The starting design was a 119-residue nanobody modelled against a bacterial D,D-heptose 1,7-bisphosphate phosphatase. It sat with its CDR3 loop reaching among the target's acidic loops, while CDR1, CDR2 and the framework rested on a more hydrophobic surface nearby. All structures and binding effects described here were predicted by computation, and none was measured.

Target sequence: MLHELVKAVFLDKDGTLIRDEPYNVDPAKVVFEDDVFEGLRTLQGDGYRLVIISNQPGLAMGLFSQTELDALVHYFEDRFAENGIMLAGFYYCPHLPAAQDIACECRKPEPGMLLRAARELHIDLSKSWMIGDILNDVEAGNRAGCRTVLIDNGNETEWETGPYREPHYTTRYFLDATDYITAQTISSDDTTQLP

Starting nanobody, numbered sequentially along the chain: QVQLVESGGGLVQPGGSLRLSCAASGFTFSDADMYWVRQAPGKGPEWLSHMFAIDGSTKYTDSVKGRFTISRDNAKNTLYLQMNSLKPDDTAVYYCVASLDHKNLNLYWGQGTQVTVSS

In CDR3, His102 lay against the target's Asp20, Pro22 and Tyr23, Lys103 paired with its Asp12 and Asp133, and Leu105 rested on its Pro57 and Pro97. Outside that loop, the binder's Tyr35, Trp47, His50 and Phe52 together covered the target's Met61, Leu96, Leu63 and Tyr23. Each candidate was built on the best design so far, called the template, and compared with it.

Under p.His102Tyr/p.Asn106His, interaction with the target was predicted to be essentially unaffected. Both new CDR3 side chains reproduced the old contacts. Tyr102 hydrogen-bonded to the target's Asp20 and lay against Asp20, Pro22 and Tyr23, while His106 kept the hydrogen bond to its Glu158. The starting design remained the template.

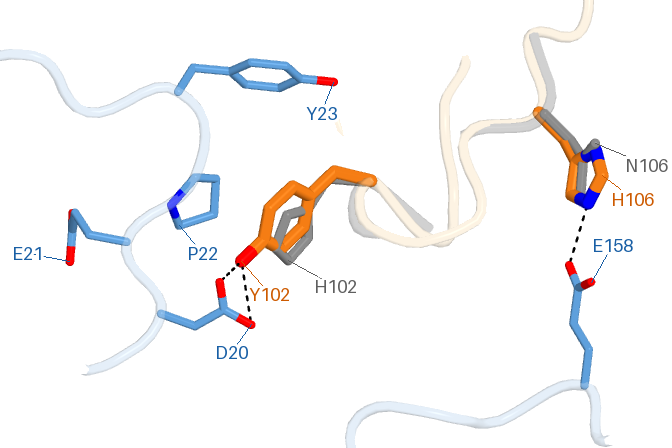
p.His102Tyr/p.Asn106His, with old side chains in gray, new ones in orange, and target residues including Asp20, Pro22, Tyr23 and Glu158 in blue. Dashes in these pictures mark polar contacts in a single prediction; the text counts only contacts that most of the models share.

The binder bearing p.Leu105Asp was predicted to stick far worse than the template. Leucine had nestled against the target's Pro57 and Pro97, and with aspartate no reliable binding arrangement emerged. Proline rings offer a carboxylate little in return for the water it must shed, which probably contributed.

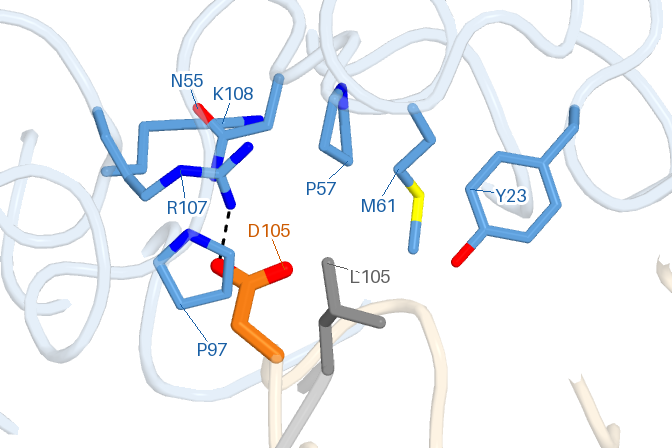
p.Leu105Asp with target Pro57, Met61 and Pro97.

Next came p.Phe52Ile/p.Leu107Asn, for which computed binding was much weaker. Phe52 in CDR2 had touched the target's Tyr23, and Leu107 in CDR3 its Gln100. The new complex could not be placed with confidence, so the loss could not be apportioned between the substitutions.

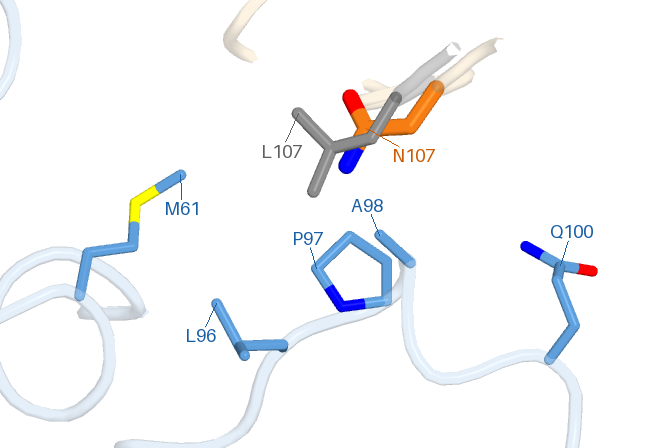
p.Leu107Asn with target Leu96, Pro97 and Gln100.

With p.Phe52Trp/p.Lys103Leu, the modelled interaction was disfavoured. Trp52 still met the target's Tyr23. Leu103 touched its Asp20, Ile134 and Asn155, but could not replace lysine's salt bridges to Asp12 and Asp133 or the hydrogen bond to the Asp14 backbone. Removing a positive charge from this acidic pocket was a plausible cause, although the tryptophan may have cost something too.

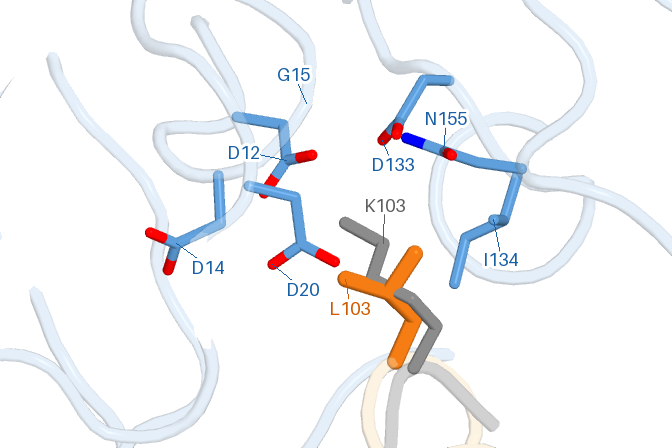
p.Lys103Leu with target Asp12, Asp14, Asp20, Asp133 and Ile134.

The nanobody carrying p.Leu107Tyr was expected to hold the target far less well. The leucine's contact with the target's Gln100 gave way to an uncertain complex. That modest contact did not explain so large a loss, and leucine may also have helped to shape CDR3.

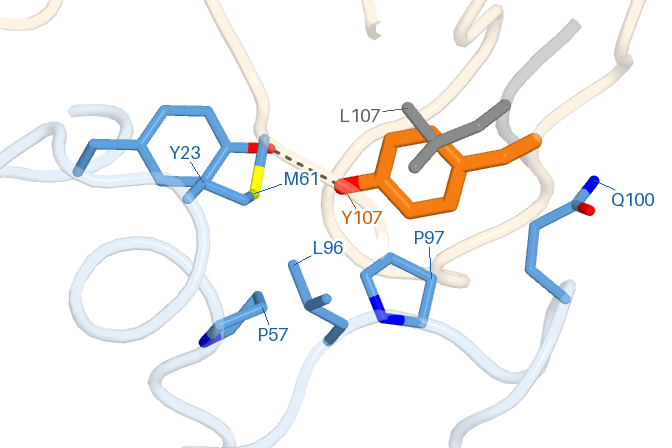
p.Leu107Tyr with target Leu96, Pro97 and Gln100.

For p.Lys103Arg, predicted binding was about as strong as the template's. Arginine preserved the salt bridges to the target's Asp12 and Asp133 and the hydrogen bond to the Asp14 backbone, and added a salt bridge to Asp20. The pocket apparently accepted either long, positive side chain. With no clear gain, lysine stayed.

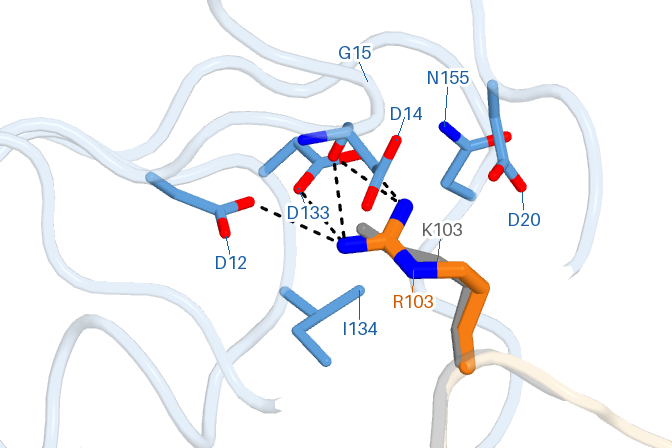
p.Lys103Arg with target Asp12, Asp14, Asp20 and Asp133.

Under p.His102Arg/p.Lys103Arg, interaction was computed to be less favourable. Arg103 still paired with the target's Asp12 and Asp133, but Arg102 touched only Pro22, giving up histidine's contacts with Asp20 and Tyr23. Since p.Lys103Arg alone had been neutral, suspicion fell on position 102, where a flat ring seemed to fit better than a flexible charged chain.

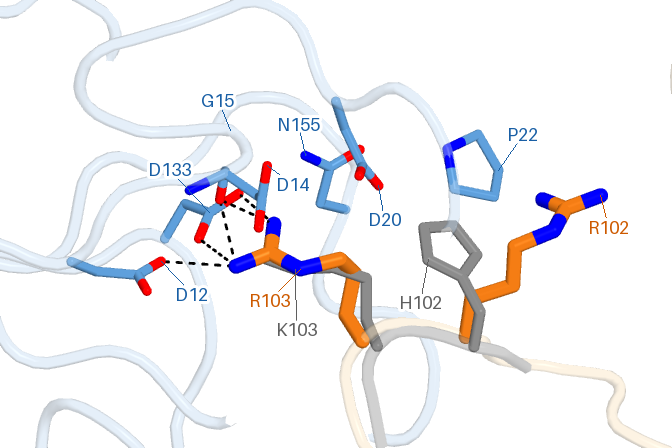
p.His102Arg/p.Lys103Arg with target Asp12, Asp20, Pro22 and Asp133.

The binder bearing p.Tyr35Leu was predicted to stick about as well as the template. In CDR1, tyrosine had leaned on the target's Met61, which the smaller leucine only grazed. That contact appeared dispensable, but the substitution brought no gain and was not kept.

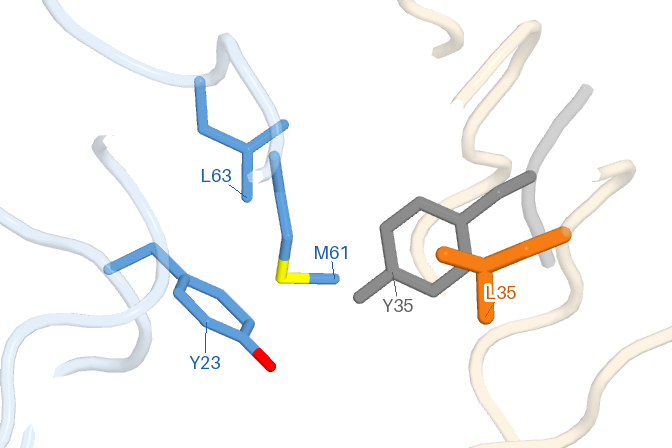
p.Tyr35Leu with target Tyr23, Met61 and Leu63.

Candidate p.Phe52Ile/p.His102Asn bound far more weakly in the prediction. Ile52 made no lasting contact with the target. Asn102 still touched the target's Pro22 and Tyr23, but its hydrogen bond went to Tyr23 instead of Asp20, and the binder's Asn104 lost its packing against the target's Glu158. Two rings beside Tyr23 had gone at once, and either could have mattered.

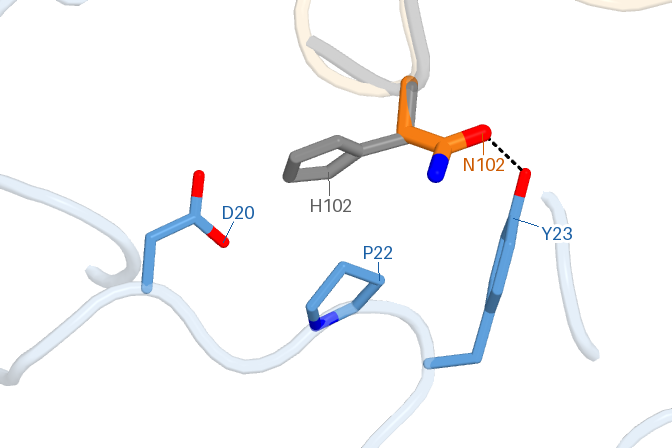
p.His102Asn with target Asp20, Pro22 and Tyr23.

With p.Leu105Ile, the computed interaction was strongly disfavoured. Leucine's fit against the target's Pro57 and Pro97 was replaced by no dependable arrangement. Isoleucine is just as large and similarly greasy, but branches nearer the backbone, suggesting that this site needed a particular shape as well as hydrophobicity.

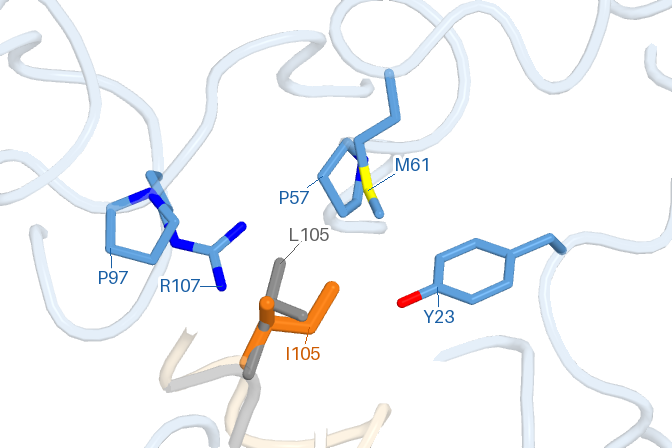
p.Leu105Ile with target Pro57, Met61 and Pro97.

The nanobody carrying p.Phe52Tyr was expected to stick worse than the template. Phenylalanine had sat against the target's Tyr23, whereas tyrosine merely brushed Pro22, Tyr23 and Leu63. The added hydroxyl may have nudged the ring out of place.

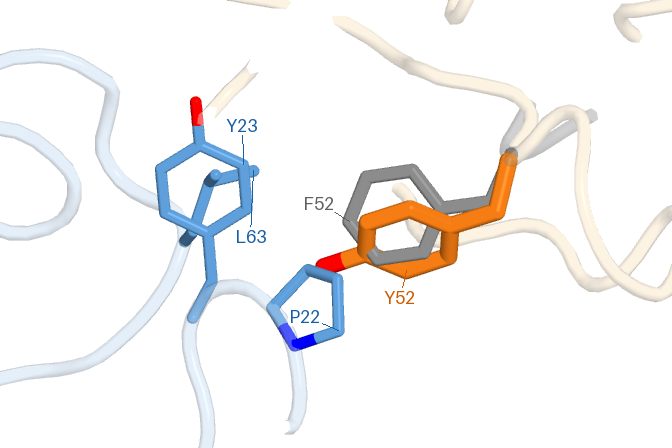
p.Phe52Tyr with target Pro22, Tyr23 and Leu63.

For p.Leu107Thr, predicted binding was far weaker. The leucine that had touched the target's Gln100 was gone, and the complex again became uncertain. Small polar and large aromatic replacements had both fared badly, hinting that leucine's size and character suited this spot, though the contacts did not show why.

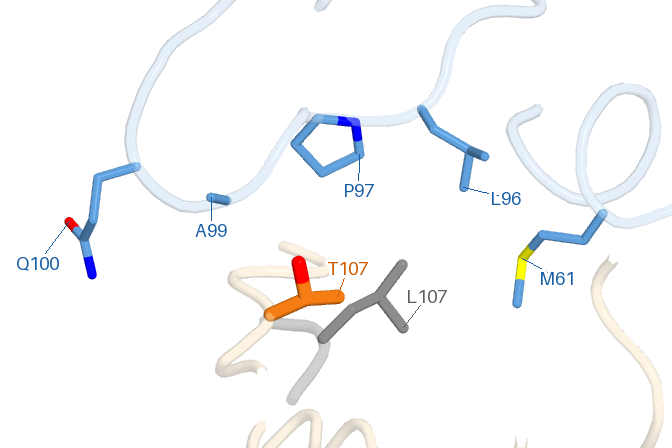
p.Leu107Thr with target Leu96, Pro97 and Gln100.

Under p.Asn104Arg, the modelled interaction was about unchanged. Asparagine had hydrogen-bonded to the target's Asn136 and touched Glu158. Arginine traded that bond for salt bridges to Glu156 and Glu158, packing on Ile134, and hydrogen bonds to Asn155, Thr157 and, through its own backbone, the target's Arg107. The binder's Leu105 also reached the target's Met61. The cost of desolvating and ordering a long charged chain may have offset these gains, and the template stood.

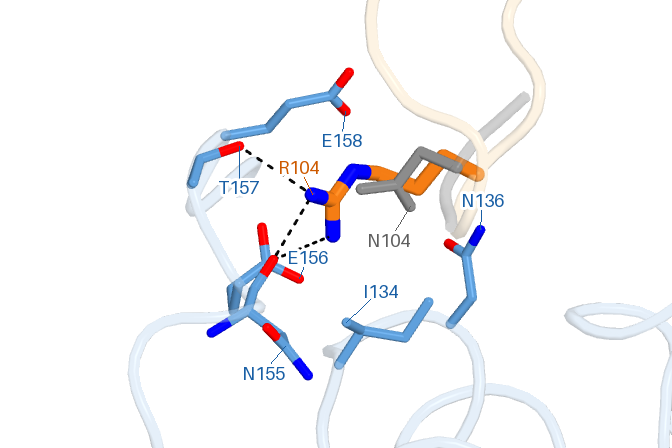
p.Asn104Arg with target Asn136, Glu156, Thr157 and Glu158.

The binder bearing p.His102Tyr/p.Asn104Tyr was predicted to stick better and became the template. Tyr102 kept histidine's contacts. Tyr104 spread across the target's Ile134, Asn136, Glu156 and Glu158, hydrogen-bonding to Glu156, Arg165 and the Leu135 backbone, while its own backbone bonded to the target's Arg107. The binder's Lys103 swapped Asp12 for Asp20 as a salt-bridge partner, and Leu105 gained contact with the target's Met61. The new contacts pointed to Tyr104, a rigid ring with a polar tip, but neither substitution was tested alone.

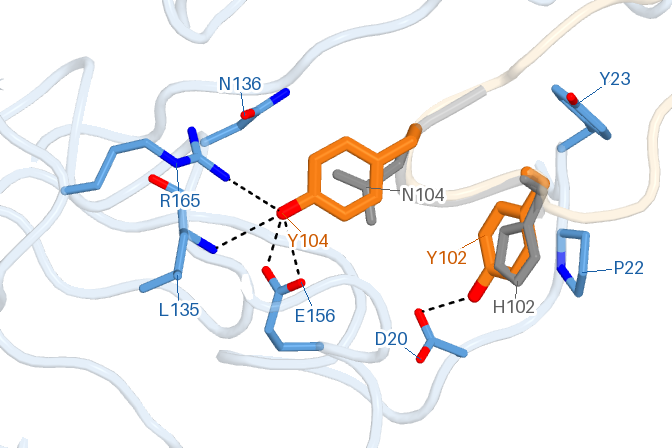
p.His102Tyr/p.Asn104Tyr with target Asp20, Tyr23, Leu135, Glu156 and Arg165.

On this new template, p.Leu105Tyr gave much weaker computed binding. Leucine had been cradled by the target's Pro57, Met61 and Pro97, and tyrosine yielded no trustworthy complex. As with aspartate and isoleucine, a poor match to a closely shaped hydrophobic hollow seemed the likely reason.

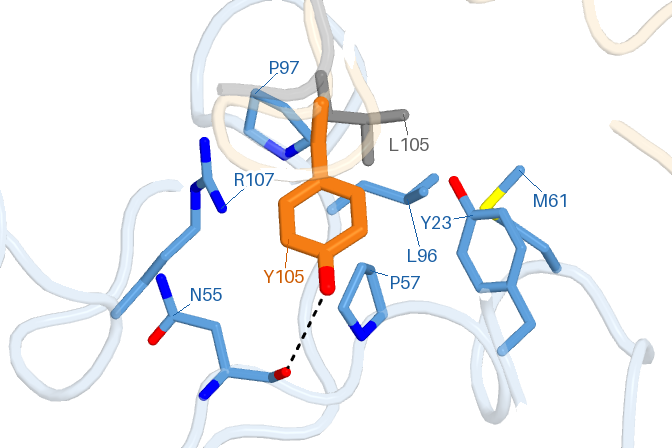
p.Leu105Tyr with target Pro57, Met61 and Pro97.

With p.Tyr35Asn/p.Asp101Asn, interaction was predicted to be favoured, and both substitutions were carried forward. In CDR3, Asp101 had sat near the like charge of the target's Glu158, whereas neutral Asn101 hydrogen-bonded to it. Asn35 hardly reached the target's Met61, and the binder's Phe52 lost a contact with the target's Leu63. Relief of charge repulsion was the most natural explanation, although the pairing left each substitution's share unknown.

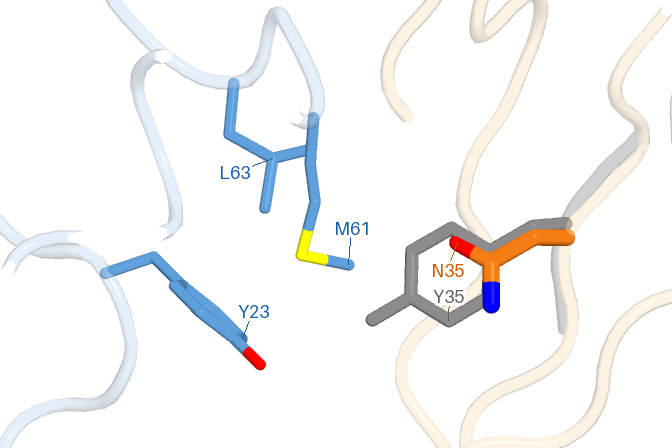
p.Tyr35Asn with target Tyr23, Met61 and Leu63.

The nanobody carrying p.Asn106His was expected to hold the target better than the template and replaced it. Histidine retained asparagine's hydrogen bond to the target's Glu158 and also laid its ring against that residue. The same substitution had shown no benefit alongside p.His102Tyr in the first candidate, so its value may have depended on the intervening changes around Glu158.

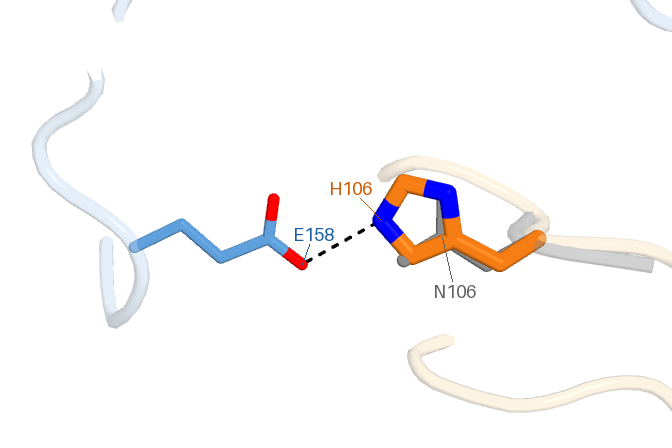
p.Asn106His with target Glu158.

The best design overall was therefore p.Tyr35Asn/p.Asp101Asn/p.His102Tyr/p.Asn104Tyr/p.Asn106His. It had a confidently modelled interface and was predicted to bind far better than the starting nanobody.

Final sequence: QVQLVESGGGLVQPGGSLRLSCAASGFTFSDADMNWVRQAPGKGPEWLSHMFAIDGSTKYTDSVKGRFTISRDNAKNTLYLQMNSLKPDDTAVYYCVASLNYKYLHLYWGQGTQVTVSS

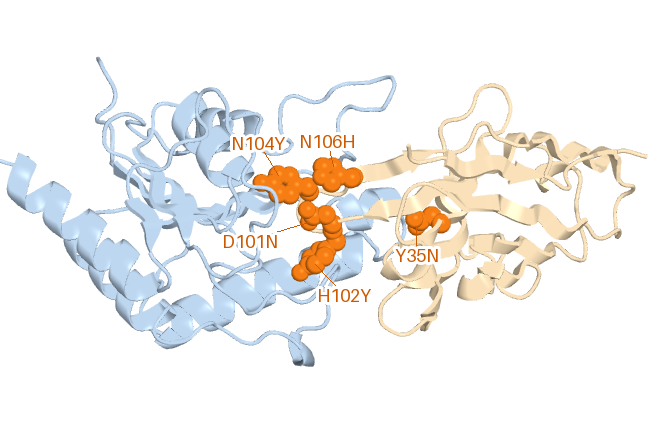
The whole final complex, with the target in pale blue, the binder in pale orange and side chains that differ from the start as orange spheres.

For this target, the predictions favoured an interface carried by binder positions 101 to 107. Facing the acidic loops, they favoured neutral asparagine at 101 and histidine at 106, both bonding to the target's Glu158, and lysine or arginine at 103 among its aspartates. Position 102 suited a hydrogen-bonding ring, histidine or tyrosine, against the target's Asp20, Pro22 and Tyr23. Position 104 suited tyrosine, reaching from its Ile134 to Glu156 and Arg165.

On the hydrophobic side, the predictions favoured keeping Leu105 against the target's Pro57, Met61 and Pro97, Leu107 where it ended up against Leu96, and Phe52 against Tyr23. The binder's Trp47, His50 and Lys59 supported this side but were never varied, while position 35 tolerated smaller residues. The predictions argued against replacing either leucine or the phenylalanine, even conservatively, and more tentatively against removing the charge at 103, losing the ring at 102, or leaving an acid beside the target's Glu158.